Q: What are the target and the starting design? These are the sequences.

Target: MFQVDIRSRIPIYEQMYENIRRLILEGHIKEDEQLPSIRELASLLTVNPNTILKAFKQLEQDGYIYALQGRGNFAKKLDVVYRNQEIEGVKKKLKETILEAKLLNIPIETLMDLLKDAYKRGGNQ

Starting binder: DVQLQASGGGSVQAGGSLRLSCVASQNVLNFFVMGWYRQVPGSQRERVALIVLGVINYAGSVEGRFTISRDNAKNSIYLQMNNLKPEDSAVYYCRAAKSGDYWGQGTQVTVSS

Folding the sequences together gives this model.
């Protein structure tokens, strides 16, 4: 009997992208650490190298890795990448919560008061 | 250095199940490759199931029957082997690789008809 793994339905390039991104953000791939080559990863995973290349291109475009011609691909400095990803994650959660508030017809003034109160927590103003 | 200790082998009848464990001496997320290989005497080690930067790959002969998993808190990877066949009999080795390439001692799996 199989255990159904919802992640097995996600394209390999997308899995590779998300996994490398997370490993970098969590510090398991260190700054400037060299990743395995596209050819090596394709061999280990038994996939077309273009699948790995697609993931690496997206990682580079999103600022998680950089390429040095003839030398390979390397993890970027964590503090810049971490800050941007953390901010985007918070923004996403906030947008989702705001949409729920709109469904419940919570007035914008109430949301603004909650925000102001939250920023005053523990501080003197 | 990295040390890997494999366990959970044994004897089982065809159609049975076994669960292999491999405990690493450091965080398993620190490796680019982790997984299981097997070897029958007189043959080369062959890939069974790998986690490569978190992406899972299975050999065709075990796909659908075997499941590899990872427990980061216990520094362990596992191989759940279901619907075992006599041709699955082998010594099973766990592997971890990054800059170095590390192998466990192996655990014997024997599947009788």
């Amino acid at each position: 009997m199989f255990q159904v793994d919802i992640r097995s339905r996600i394209p390999i390039y997308e899995q590779m992208y998300e996994n490398i991104r997370r490993l970098i953000l969590e510090g398991h791939i260190k700054e400037d650490e060299q990743l395995p080559s596209i050819r090596e990863l394709a061999s280990l995973l038994t996939v077309n190298p273009n699948t790995i290349l697609k993931a690496f291109k997206q990682l580079e475009q999103d600022g998680y890795i950089y390429a040095l011609q003839g030398r390979g691909n390397f993890a970027k400095k964590l503090d810049v990448v971490y800050r941007n990803q953390e901010i985007e994650g918070v923004k996403k959660k906030l947008k989702e919560t705001i949409l729920e508030a709109k469904l419940l017809n919570i007035p914008i003034e109430t949301l603004m008061d909650l925000l102001k109160d939250a920023y005053k927590r523990g501080g003197n103003q | 250095d990295v040390q890997l200790q494999a366990s959970g082998g044994g004897s089982v009848q065809a159609g049975g199940s076994l669960r292999l464990s491999c405990v690493a001496s450091q965080n398993v997320l620190n490796f680019f490759v982790m997984g299981w290989y097997r070897q029958v005497p007189g043959s080369q080690r062959e890939r069974v199931a790998l986690i490569v930067l978190g992406v899972i790959n299975y050999a065709g002969s075990v796909e659908g029957r075997f499941t590899i998993s990872r427990d980061n808190a216990k520094n362990s990877i596992y191989l759940q082997m279901n619907n075992l066949k006599p041709e699955d009999s082998a010594v099973y080795y766990c592997r971890a690789a990054k800059s170095g390439d590390y192998w466990g001692q192996g655990t014997q799996v024997t599947v009788s008809s």

A: The target is a GntR family transcriptional regulator from Bacillota, and the binder is a nanobody, numbered sequentially rather than by an antibody scheme. All structures and binding effects here are computed predictions, not experimental measurements.

CDR2 supplies most of the interface. Its L50, V52, L53 and V55 cover a largely hydrophobic patch around target M16, I20, L41, L44 and L45, while the backbone at L53 and G54 hydrogen-bonds to target N19. Binder N57 and framework R47 bond to the target backbone from S43 to L45. In CDR1, L29 rests on target H28 and F32 lies between target I29 and P36. CDR3 adds a salt bridge from K98 to target E33.

Q: What does L53→V in CDR2 do?

A: Predicted binding is weaker than for the starting design. Leucine touches target M16, I20, P36 and L41. Valine keeps the first two and the backbone bond to target N19, but seems too short to span the whole patch.

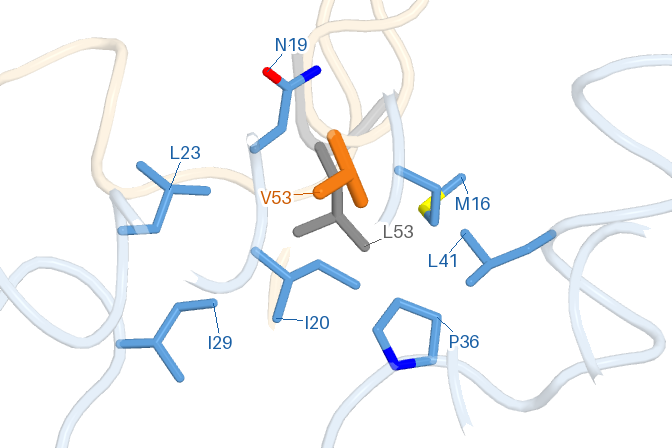
L53→V, with the old side chain in gray, the new one in orange, and target residues including M16, I20, P36 and L41 in blue. Only one of the repeated predictions is pictured each time, with dashes for its possible hydrogen bonds; the description keeps to bonds found in a majority of the models.

Q: And L53→F/N57→S, both in CDR2?

A: The pair is expected to reduce affinity. Phenylalanine keeps leucine's contacts and adds target L23 and I29, while serine stays against target L45 but loses the hydrogen bond to its backbone. Either replacement could be responsible.

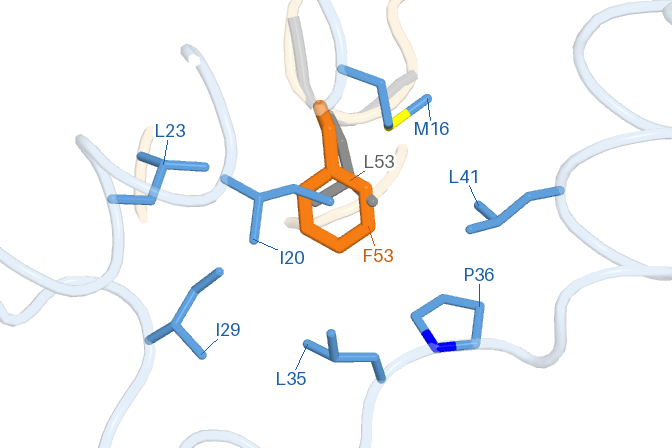
L53→F among target M16, I20, L23, I29, P36 and L41.

Q: How does N57→K fare?

A: Predicted binding is far weaker. Asparagine lies against target L45 and bonds to its backbone, whereas the lysine design cannot be placed reliably on the target. A long, charged side chain may be hard to accommodate there.

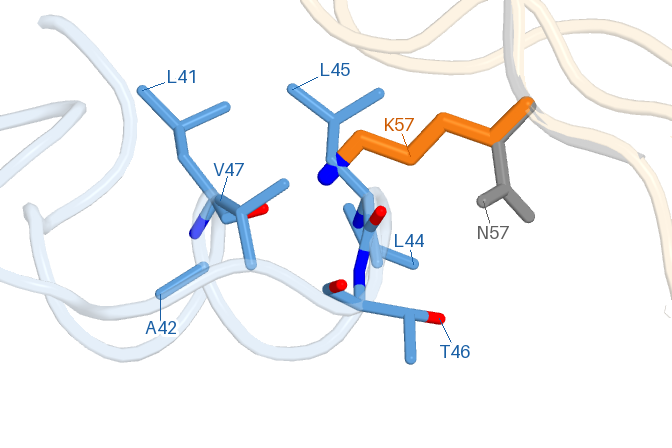
N57→K overlaid on the earlier design's pose, near target L44, L45 and T46.

Q: What about V55→S, also in CDR2?

A: Predicted binding is essentially unchanged, and valine stays. It touches target Q15, M16 and L45; serine keeps the L45 contact and hydrogen-bonds to target Q15 and N19. The new bonds plausibly offset the lost packing.

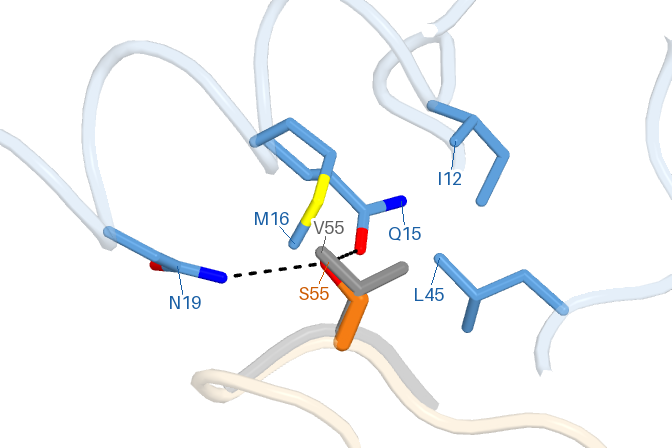
V55→S beside target Q15, M16, N19 and L45.

Q: What comes of F32→Y/G54→S, across CDR1 and CDR2?

A: Together they reduce predicted binding. Tyrosine keeps most of the ring's contacts, exchanging target E33 for Q34 and bonding to that residue's backbone. Serine retains the backbone bond to target N19 and also presses against it. Elsewhere, binder R47 loses its bond to target S43 and its packing against L44. This design cannot separate the two effects.

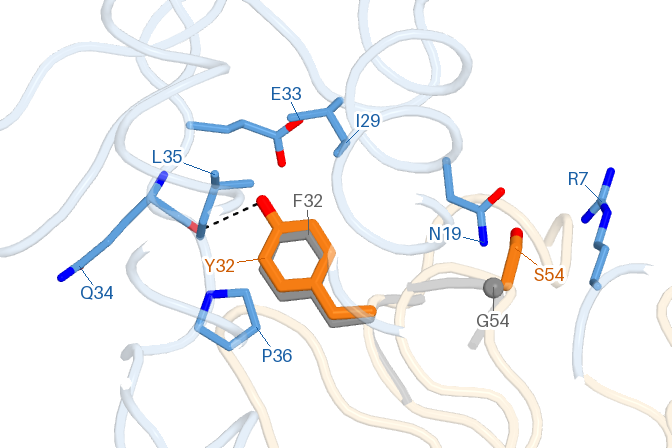
F32→Y/G54→S with target N19, I29, E33, Q34 and P36.

Q: And V52→H in CDR2?

A: It is expected to reduce affinity greatly. Valine nestles against target L44 and L45, and with histidine no dependable binding arrangement emerges. A larger, polar ring probably fits poorly against those leucines.

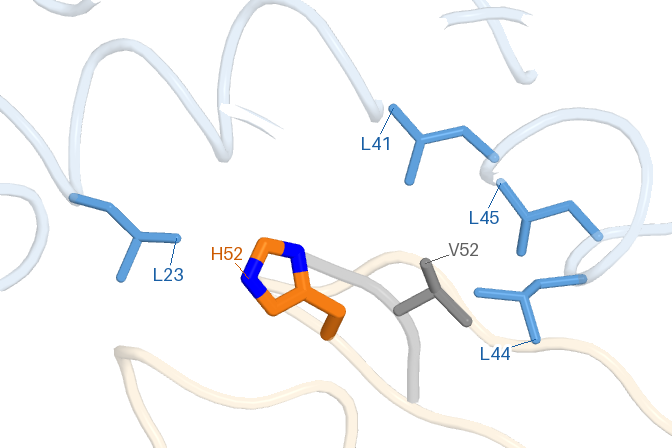
V52→H overlaid on the earlier design's pose, near target L41, L44 and L45.

Q: What happens with N57→D?

A: Predicted binding is weaker. Aspartate touches target I6 and L45 but loses the backbone bond to L45, and binder R47 loosens its hold on target S43 and L44. Aspartate is about the size of asparagine, so a negative charge beside hydrophobic residues may be the difficulty.

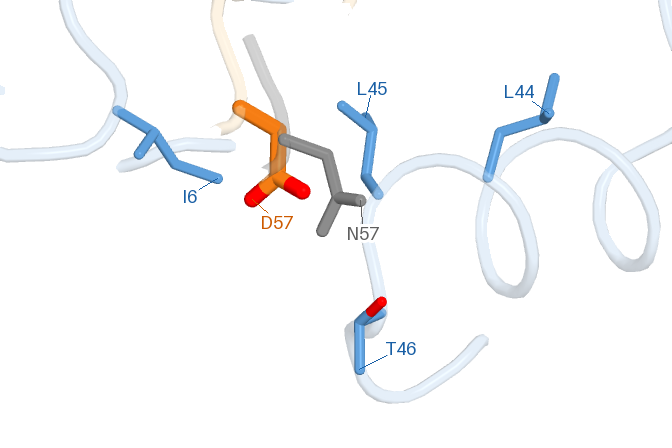
N57→D beside target I6, L44, L45 and T46.

Q: How about V52→W?

A: Predicted binding is sharply reduced. Valine's fit against target L44 and L45 gives way to a complex too uncertain to interpret. Tryptophan is hydrophobic, which suggests that size matters here as well as polarity.

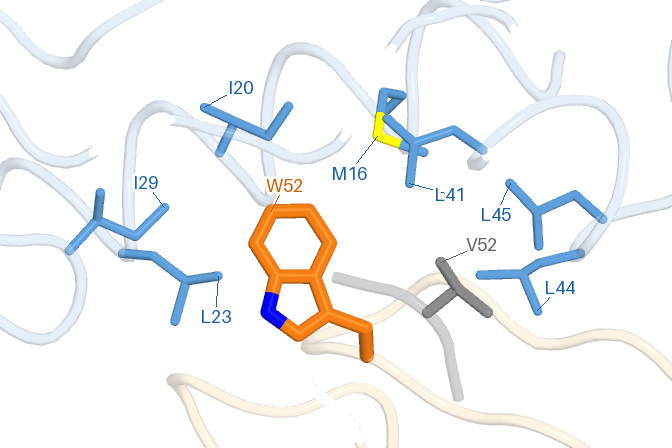
V52→W overlaid on the earlier design's pose, near target L23, L41, L44 and L45.

Q: What does F32→K do?

A: It weakens predicted binding. Lysine forms a salt bridge with target E33 and still touches P36, but gives up the ring's contacts with target I29 and L35. Binder K98 also loses its own bridge to E33, so the design appears to sacrifice packing merely to move a charge pair.

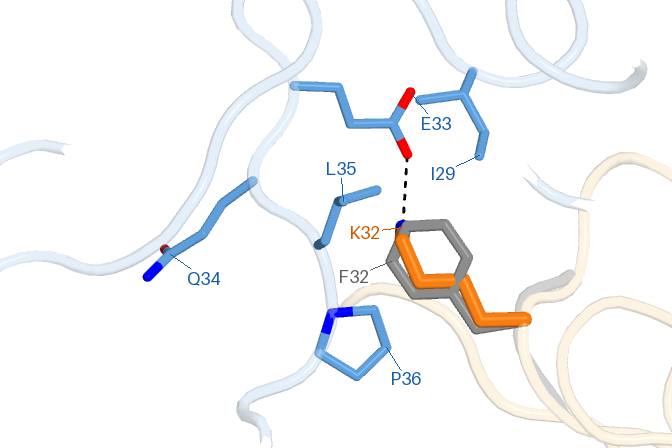
F32→K with target I29, E33, L35 and P36.

Q: And V52→M?

A: Predicted binding is much weaker. No trustworthy pose shows what replaces valine's contacts with target L44 and L45. Even a flexible hydrophobic chain seems too large for this space.

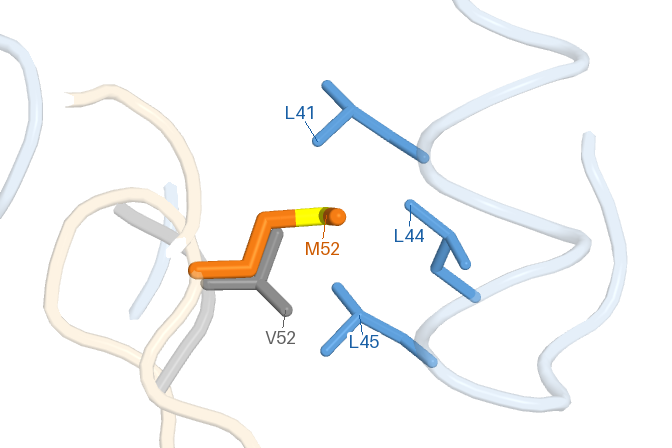
V52→M near target L41, L44 and L45.

Q: What about N57→D/K98→L, across CDR2 and CDR3?

A: This combination is expected to reduce affinity severely. It removes both the amide that bonds to target L45 and the charge that pairs with target E33, and the binder's placement becomes uncertain. Since N57→D alone costs less, K98→L probably adds to the loss.

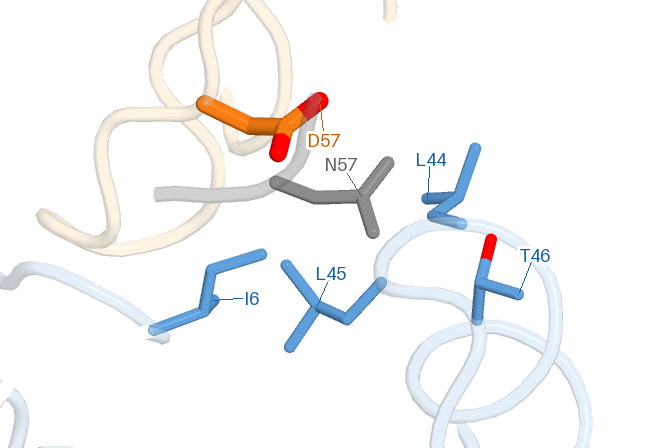
N57→D near target I6, L44, L45 and T46.

Q: How does N30→K in CDR1 turn out?

A: Predicted binding stays about the same, and the replacement is not kept. Asparagine only grazes target H28, and lysine finds no lasting partner, as might be expected at the edge of an interface.

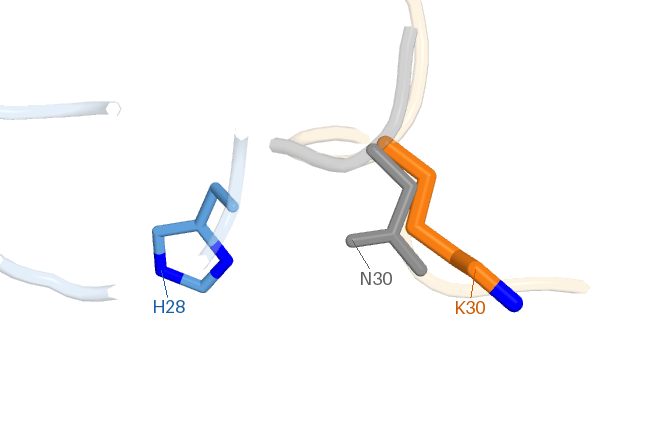
N30→K near target H28.

Q: And G54→F/N57→L?

A: Predicted binding is far weaker. The original residues bond to target N19 and L45, but this design has no well-defined position on the target. Both replacements add hydrophobic bulk and could crowd CDR2, though neither can be singled out.

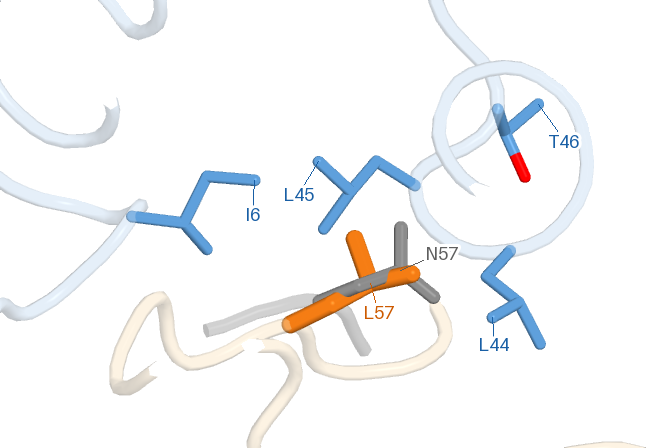
N57→L near target I6, L44, L45 and T46.

Q: What is the effect of N57→T?

A: There is little change in predicted binding, so the starting design remains the best design so far. Threonine touches target L45 without bonding to its backbone, and binder R47 loses the same contacts as with aspartate. Those interactions therefore look dispensable when position 57 is compact and uncharged.

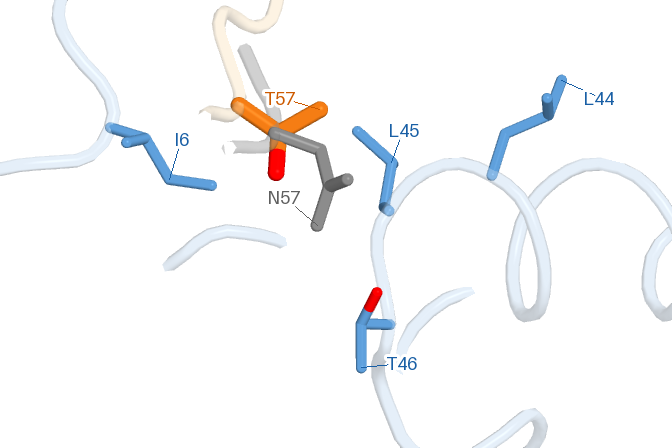
N57→T beside target I6, L44, L45 and T46.

Q: What about V55→H?

A: Predicted binding is greatly reduced. Histidine keeps valine's contacts with target M16 and L45 and swaps target Q15 for V4. That modest shift does not explain so large a loss, although the tolerance for serine suggests a size limit.

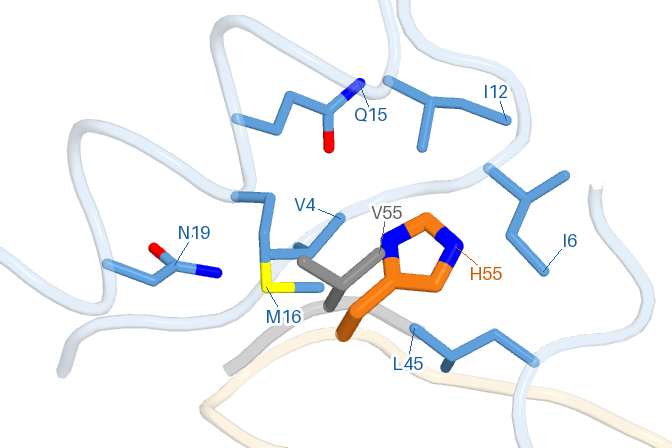
V55→H among target V4, Q15, M16 and L45.

Q: What does K98→R/S99→R in CDR3 do?

A: It is expected to enhance affinity, and both replacements carry forward in the best design so far. R98 preserves the salt bridge to target E33 and adds a hydrogen bond to the backbone of target H28, a double role that suits arginine's broad guanidinium group. Position 99 has no persistent contact before or after, and binder R47 loses its bond to target S43 and its packing against L44. The contacts point to R98, but neither replacement is tested alone.

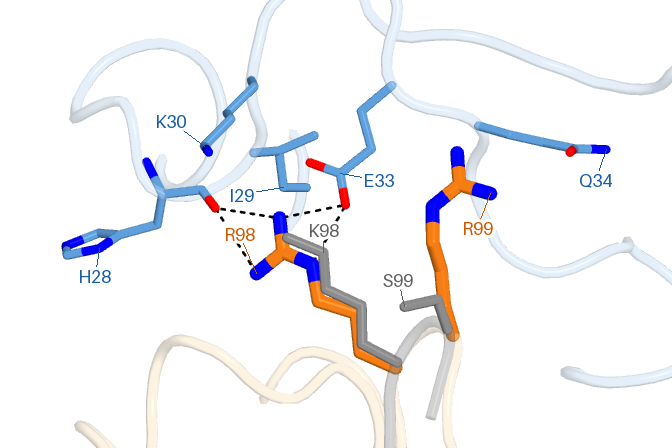
K98→R/S99→R with target H28, K30 and E33.

Q: On that background, how does G54→S fare?

A: Predicted binding is weaker than for the best design so far, so glycine stays. Serine keeps the backbone bond to target N19 and adds packing there, while binder L53 gains target L23. These added contacts do not account for the loss; perhaps the loop needs a backbone shape that glycine adopts more easily.

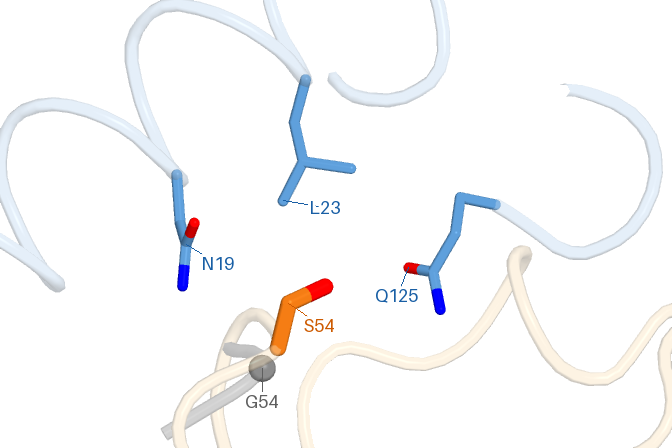
G54→S near target N19, L23 and Q125.

Q: And N57→A on the same background?

A: Predicted binding is stronger, and the replacement is kept. Alanine gives up asparagine's contacts with target L45 and lies against F2 and V4, in the target's N-terminal strand. Binder L50 shifts from target L44 to F2, while binder R47 also meets F2 and regains its bond to target S43. A small nonpolar side chain may leave room for that strand to settle alongside CDR2.

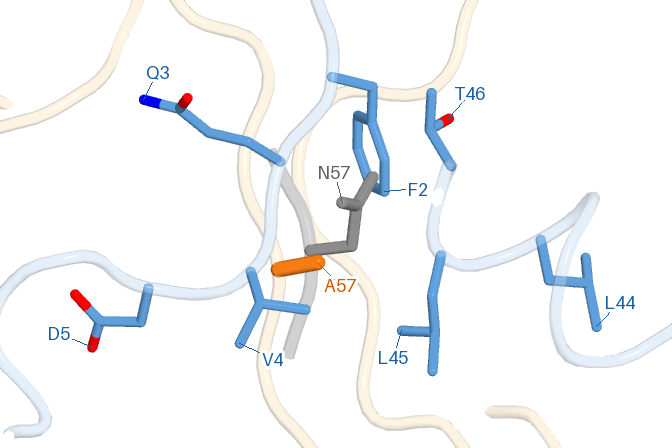
N57→A with target F2, V4, L44 and L45.

Q: Which design is best overall?

A: It is N57→A/K98→R/S99→R, whose predicted binding is much stronger than the starting design's.

Final binder: DVQLQASGGGSVQAGGSLRLSCVASQNVLNFFVMGWYRQVPGSQRERVALIVLGVIAYAGSVEGRFTISRDNAKNSIYLQMNNLKPEDSAVYYCRAARRGDYWGQGTQVTVSS

Its confidently modelled interface retains the hydrophobic CDR2 core and extends along the target's N-terminus. Binder I56, Y58 and G60 form backbone-to-backbone hydrogen bonds with target D5, Q3 and M1, respectively, much as neighboring strands do in a sheet. Binder Y58 also bonds to target R7, binder E63 touches target I6, and binder N72 bonds to the backbone of target N124.

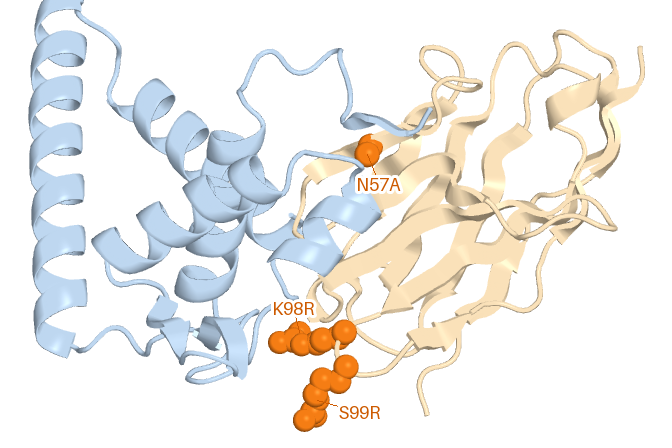
The final complex, with the target in pale blue, the binder in pale orange and the side chains of N57→A/K98→R/S99→R as orange spheres.

Q: So what does this target want from a binder?

A: The predictions favor a closely fitted CDR2: valine at 52 against target L44 and L45, leucine at 53 reaching from target M16 to L41, glycine at 54 beside target N19, and a compact residue such as valine or serine at 55. At 57 they favor a small, uncharged side chain, with alanine against target F2 and V4 doing best. Around that core, they favor phenylalanine at 32 on target I29 and P36, and a positive charge at 98 facing target E33, best as the R98/R99 pair.

They disfavor larger residues at 52, histidine at 55, shortening 53 to valine, even serine at 54, either charge at 57, and lysine at 32. Extra contacts alone do not ensure stronger predicted binding, and at 57 a smaller side chain appears to open up a larger interface.